User: The target is the antitoxin HipB: MSIGENLKRLRRDKGWTQGELAKNCGIRLGQISKIERNETDPKLSTLYAITQALECTPNALLMDVSKTSLDALMEIALERVQKLPETDKEHLLAVIDKYCIAKSLQHLMENNTIFGVSIFDGKTEELTK

The starting minibinder has 87 residues: GPNPSGKLSDDEVEEIFQRLWQRQNELVASKDVSGVTREELDDIVEGLMIQAEALAKVPGADPEAIIEELEKALEAAIEALVEKKRQ

Folding the sequences together gives this model.
Amino acid sequence: MSIGENLKRLRRDKGWTQGELAKNCGIRLGQISKIERNETDPKLSTLYAITQALECTPNALLMDVSKTSLDALMEIALERVQKLPETDKEHLLAVIDKYCIAKSLQHLMENNTIFGVSIFDGKTEELTK
Amino acid sequence: GPNPSGKLSDDEVEEIFQRLWQRQNELVASKDVSGVTREELDDIVEGLMIQAEALAKVPGADPEAIIEELEKALEAAIEALVEKKRQ
Repeated sequence: MSIGENLKRLRRDKGWTQGELAKNCGIRLGQISKIERNETDPKLSTLYAITQALECTPNALLMDVSKTSLDALMEIALERVQKLPETDKEHLLAVIDKYCIAKSLQHLMENNTIFGVSIFDGKTEELTK
Repeated sequence: GPNPSGKLSDDEVEEIFQRLWQRQNELVASKDVSGVTREELDDIVEGLMIQAEALAKVPGADPEAIIEELEKALEAAIEALVEKKRQ
């Protein structure tokens, strides 16, 4: 899988033609066409111009979508979040934080916390004595 | 020295591409293209750009002649696709 396939997908997601991408990047339309057809690799300067115009990270262009993995899916999800309004991003960050705290607390409770409480279907250490 | 009968320059080819996309925008704005997807329309121009590259490499290529031919092909391809979708 290739930068060309990723570029075409990201461009179409933004609702742009090749010509509109070329205009917004300041890059020749012919070069955009060749990149999307996998006939050339973009220079680093071209990559920067493209990512700035599409408002994405270089990873979005470089990721091999044919080898999807959980890490690749997480990267796609984060790119989608970056496009949301600031208040929505703040809410998602809060959700992520609370989820991670809850999992850490779950781990502590499974390993017998400072209070000596092990959660066994509503029973505590004191009751088993 | 310079080759006065040489193939088109990169700038001339780029101009042909820009005019093809501009022409597609004009045709889509002036025609009823309902039933035709954005991707189908884009694929037509993208294919014509490949043909323009091939024509531009022929010694003595005339960019205005190439544009006239490809713009006619573009309009015909869009009309054929619209007609196919109505059937």

Where do they meet?

Advisor: The site is mostly helical and rich in positive charge, from target Lys8, Arg11, Arg12, Arg28 and Arg37. The binder's first two helices face it with acidic side chains, while binder Phe17, Trp21 and Met49 rest against the hydrophobic target Leu29. All structures and binding effects here come from computation, not measurement.

User: What does mutating binder Glu39 to Pro do?

Advisor: Glu39, in helix 2, lies against target Arg12 and forms a salt bridge with it. The mutant scores level with the parent sequence, the best design so far, and is not kept. Proline only grazes the arginine, which suggests this bridge is dispensable.

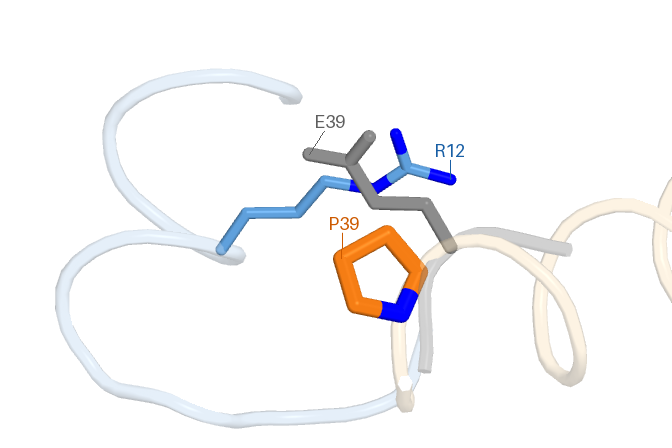
Glu39 to Pro beside target Arg12, with the old side chain gray, the new one orange and target residues blue. Only one of the repeated predictions is pictured each time, with dashes for its possible hydrogen bonds; only those that persist from model to model count as bonds in the text.

User: And Glu53 to Gln?

Advisor: Glu53, further along helix 2, pairs with target Arg37. Predicted affinity is lower, so glutamate stays. Glutamine cannot be placed reliably, but it is similar in size and neutral, so the charge probably matters.

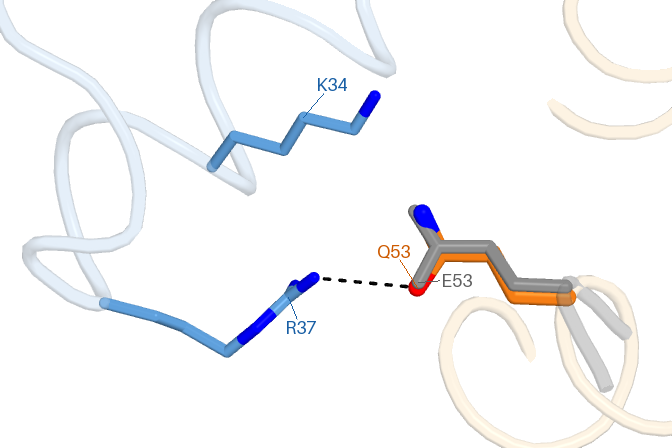
Glu53 to Gln, with target Lys34 and Arg37.

User: What about Asp10 to Ala?

Advisor: Asp10, in helix 1, just brushes target Arg28. Predicted affinity is essentially unchanged, and the parent sequence stands. Alanine makes equally faint contact, as might be expected at the rim of an interface.

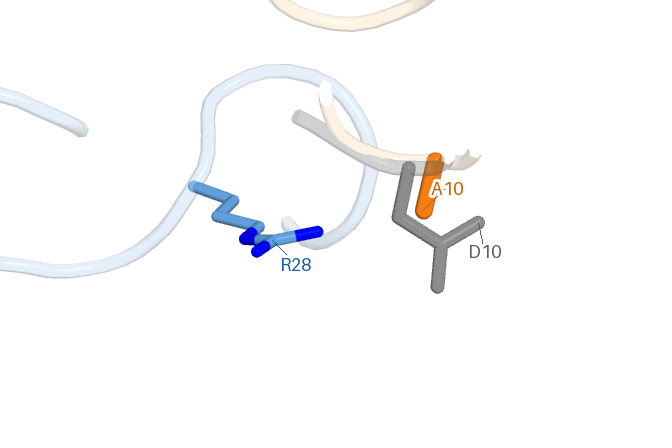
Asp10 to Ala, with target Arg28.

User: Glu14 to Asn together with Glu46 to Leu?

Advisor: Glu14, in helix 1, rests on target Arg28 and Leu29 and hydrogen-bonds to the backbone of target Leu29 and Gly30. Glu46, in helix 2, bridges to target Lys8, Arg11 and Arg12 and touches target Gln18, though it lies near the like-charged target Glu36. The pair is expected to hurt and is dropped. The new contacts are uncertain, and losing either set of polar interactions could be responsible.

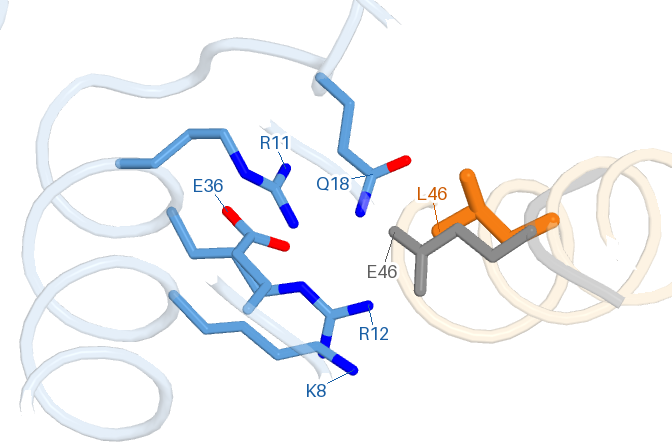
Glu46 to Leu overlaid on the parent pose, with target Lys8, Arg11 and Arg12.

User: How about Trp21 to Gln with Glu46 to Trp?

Advisor: Trp21, in helix 1, covers target Thr17, Gln18 and Leu29, while Glu46 faces the basic cluster. This mutant scores below the parent sequence and is set aside. No dependable structure emerges. Tryptophan cannot replace glutamate's salt bridges, but the two mutations' effects cannot be separated.

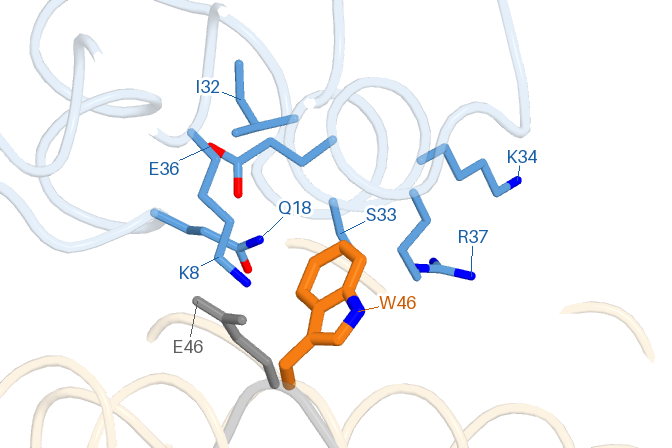
Glu46 to Trp overlaid on the parent pose, with target Lys8, Gln18 and Glu36.

User: Arg38 to Asp with Glu46 to Gln?

Advisor: Arg38, in helix 2, skims target Gly15, Trp16, Thr17 and Glu20, and Glu46 holds the same salt bridges. Predicted affinity is about the same, so neither mutation is adopted. The geometry is unresolved. Perhaps glutamine is an adequate polar substitute, or the new aspartate offsets the lost charge.

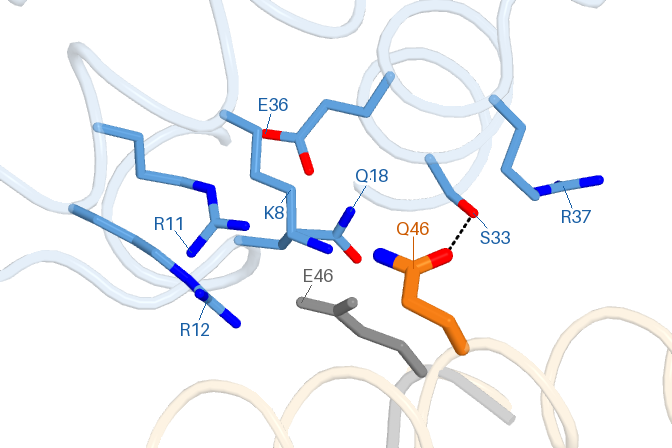
Glu46 to Gln, with target Lys8, Arg11, Arg12 and Glu36.

User: And Trp21 to Thr with Arg38 to Glu?

Advisor: Trp21 spans target Thr17, Gln18 and Leu29, and Arg38 sits loosely near target Glu20. Together the mutations lower predicted affinity and are discarded. Lost packing or repulsion from target Glu20 could contribute, but the modelled arrangement is too uncertain to tell.

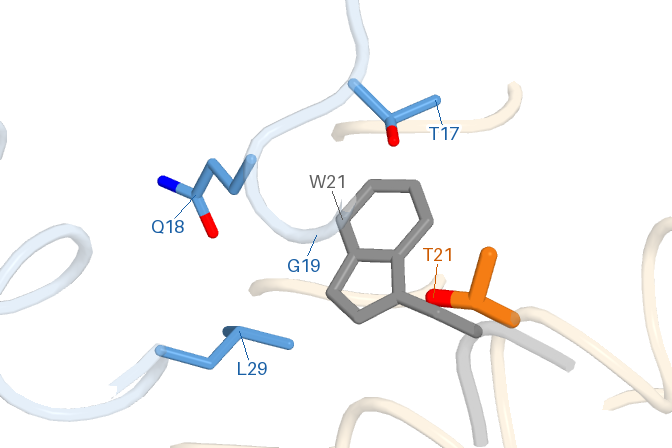
Trp21 to Thr overlaid on the parent pose, with target Thr17, Gln18 and Leu29.

User: What does Gln24 to Met do?

Advisor: Gln24, in helix 1, has no lasting contact with the target. The mutation is expected to help, and it enters the parent sequence. Methionine only brushes target Thr17, but binder Asp42 gains a salt bridge to target Arg11, while binder Glu53 comes near the like-charged target Glu39. The benefit may be indirect, through how the helices settle on the site.

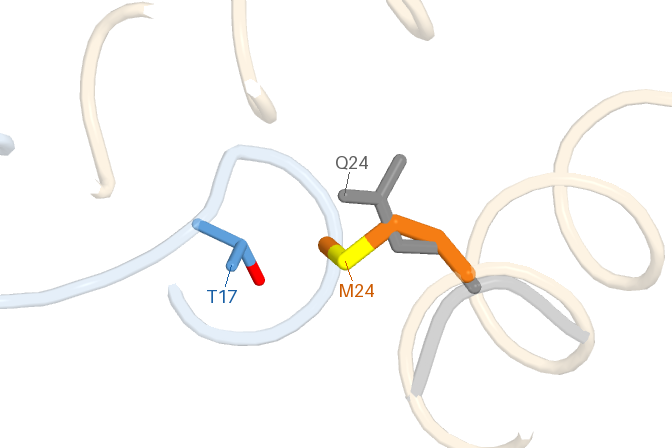
Gln24 to Met, with target Thr17.

User: What if Met24 goes back to Gln, along with Asp42 to Lys?

Advisor: Met24 lightly touches target Thr17, and Asp42, in helix 2, pairs with target Arg11 and Arg12. Predicted affinity is far lower, so the parent sequence stays. There is no trustworthy pose. The reversion presumably gives up the earlier gain, and lysine likely adds repulsion from the arginines.

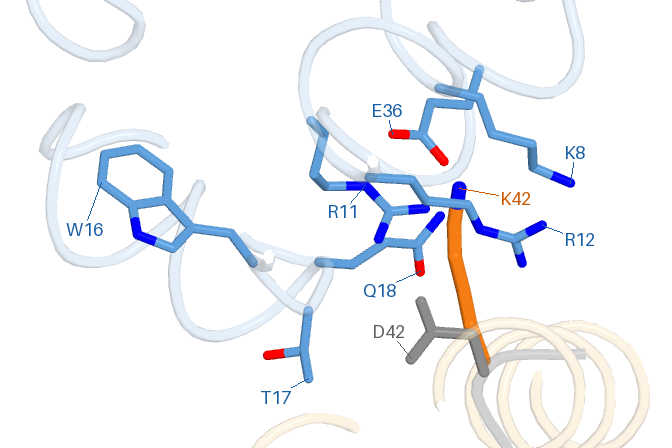
Asp42 to Lys overlaid on the parent pose, with target Arg11 and Arg12.

User: Asp42 to Glu with Glu53 to Asp?

Advisor: Asp42 bridges to target Arg11 and Arg12, and Glu53 to target Arg37. The mutant scores far below the parent sequence and is dropped. Its contacts are unclear, but both charges are preserved, so side-chain length probably matters at one or both positions.

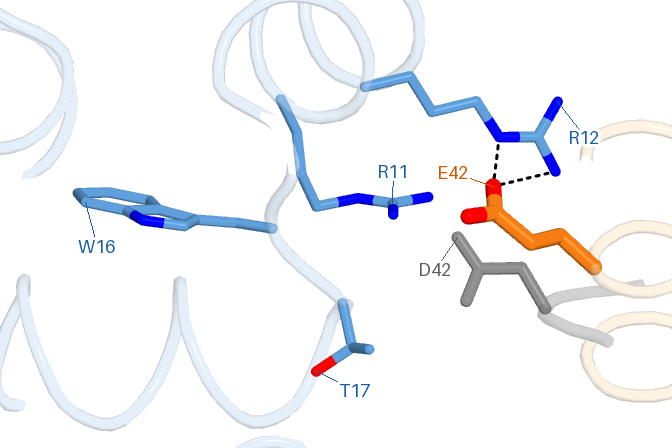
Asp42 to Glu, with target Arg11, Arg12 and Thr17.

User: What about Met49 to Asn?

Advisor: Met49, in helix 2, leans on target Leu29. This mutation is expected to hurt greatly, so methionine remains. Asparagine's position is undetermined, but a short polar side chain is plausibly a poor cover for leucine.

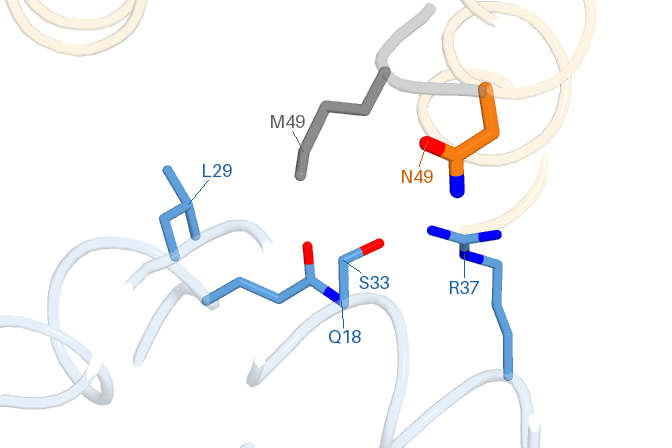
Met49 to Asn overlaid on the parent pose, with target Leu29 and Ser33.

User: And Glu39 to Phe?

Advisor: In the current parent sequence, binder Glu39 lies against target Arg12 without a salt bridge. Predicted affinity is higher, and Phe39 is carried forward. It packs against target Arg12 and Gly15 and makes a backbone hydrogen bond to that arginine, while binder Asp42 gains a hydrogen bond to the backbone of target Gln18. Since proline here changes little, the gain likely comes from the ring's broad surface more than from removing the charge.

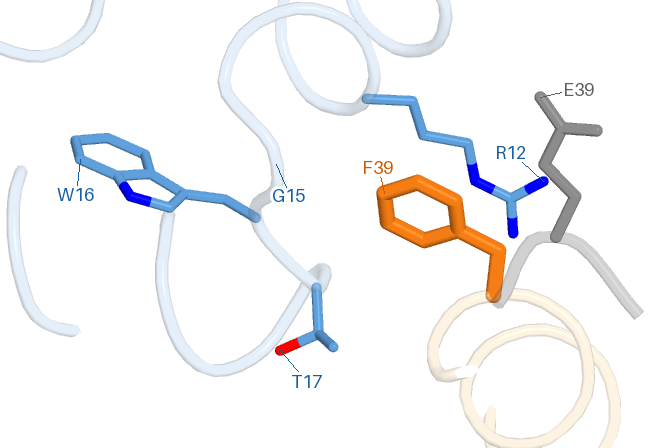
Glu39 to Phe, with target Arg12 and Gly15.

User: Glu14 to Trp with Asp42 to Thr?

Advisor: Glu14 hydrogen-bonds to the target backbone at Leu29 and Gly30. Asp42 now engages target Arg11, Arg12, Thr17 and the Gln18 backbone. The mutant has much lower predicted affinity and is not kept. Neither new residue can be located with confidence, and removing either well-connected carboxylate could explain the drop.

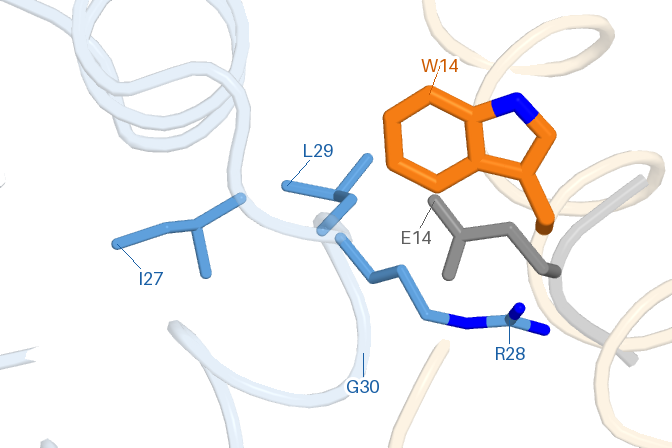
Glu14 to Trp overlaid on the parent pose, with target Arg28, Leu29 and Gly30.

User: How does Asp42 to Phe fare alone?

Advisor: Asp42 starts with those same salt bridges and backbone hydrogen bond. The mutant scores far below the parent sequence, which is retained. Although its structure is uncertain, this single mutation ties the loss to position 42, where a bulky ring presumably cannot replace the polar network.

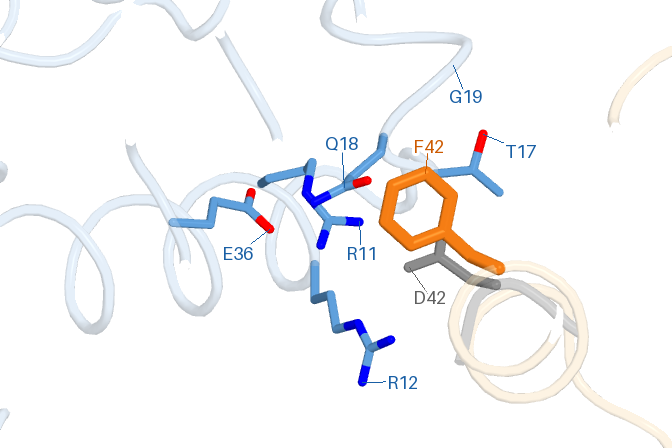
Asp42 to Phe overlaid on the parent pose, with target Arg11, Arg12 and Gln18.

User: Arg38 to Lys with Ala54 to Asn?

Advisor: Arg38 by now forms a salt bridge with target Glu20, while Ala54, also in helix 2, makes no consistent target contact. The pair is expected to help, and both are kept. Lysine preserves the bridge, rests on target Thr17 and hydrogen-bonds to the backbone of target Gly15. Asn54 stays out of the interface, so lysine is the likelier contributor, though neither is tested alone.

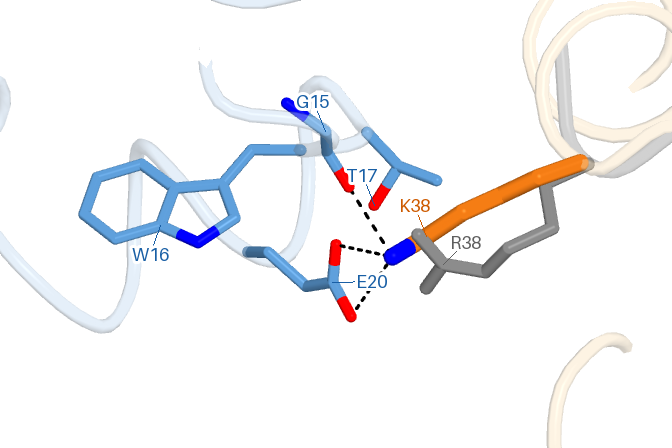
Arg38 to Lys, with target Gly15, Thr17 and Glu20.

User: And Trp21 to Asp with Leu74 to Met?

Advisor: Trp21 lies across target Thr17, Gln18, Gly19 and Leu29, while Leu74, in helix 3, has no stable contact with the target. This mutant scores above the parent sequence and replaces it. Asp21 touches only target Leu29, Met74 gains no contact, and binder Asp10 loses a backbone hydrogen bond to target Arg28. These contacts do not explain the gain.

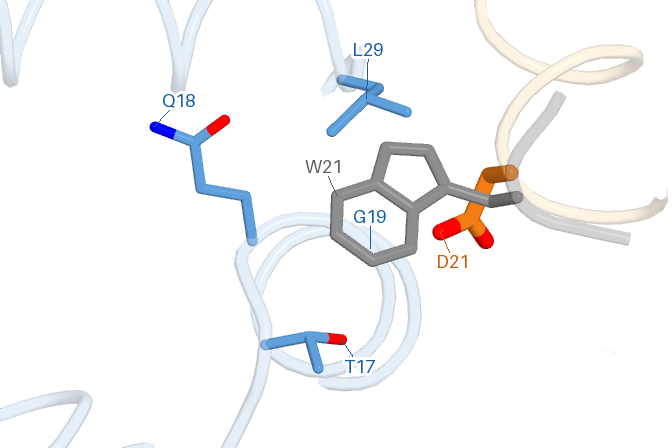
Trp21 to Asp, with target Thr17, Gln18, Gly19 and Leu29.

User: Which design is best overall?

Advisor: That last mutant, which scores far above the start and has a confidently predicted interface. It carries Trp21 to Asp, Gln24 to Met, Arg38 to Lys, Glu39 to Phe, Ala54 to Asn and Leu74 to Met.

Its sequence is: GPNPSGKLSDDEVEEIFQRLDQRMNELVASKDVSGVTKFELDDIVEGLMIQAENLAKVPGADPEAIIEELEKAMEAAIEALVEKKRQ

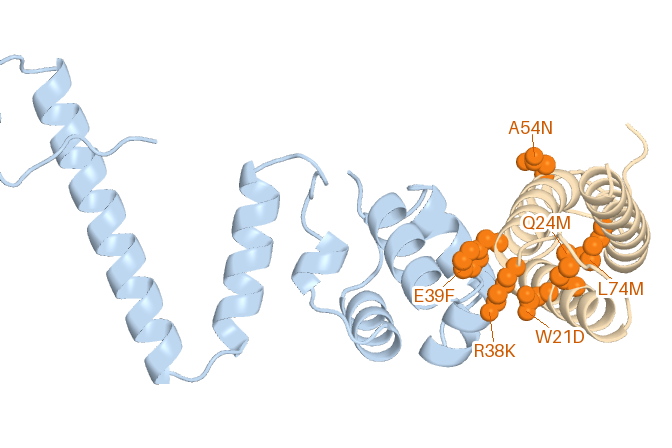
The final complex, with the target pale blue, the binder pale orange and side chains that differ from the start as orange spheres.

User: So what does HipB want from a binder?

Advisor: The predictions favor well-placed acids: binder Asp42 against target Arg11 and Arg12, and binder Glu53 against target Arg37. Binder Asp11, Asp43 and Glu46 add salt bridges, and Glu14 holds the target backbone, though their individual worth is untested. The predictions also favor hydrophobic side chains, with binder Met49 joining Phe17 on target Leu29, binder Phe39 over target Arg12 and Gly15, and binder Met24 at the edge. Binder Lys38 and Asp21 are supported only as parts of double mutants.

They argue against neutralizing Glu53, putting a short polar residue at position 49, or placing a bulky ring, and probably a positive charge, at position 42. Even exchanging the acids at binder positions 42 and 53 is expected to hurt greatly, so reach appears to matter as well as charge.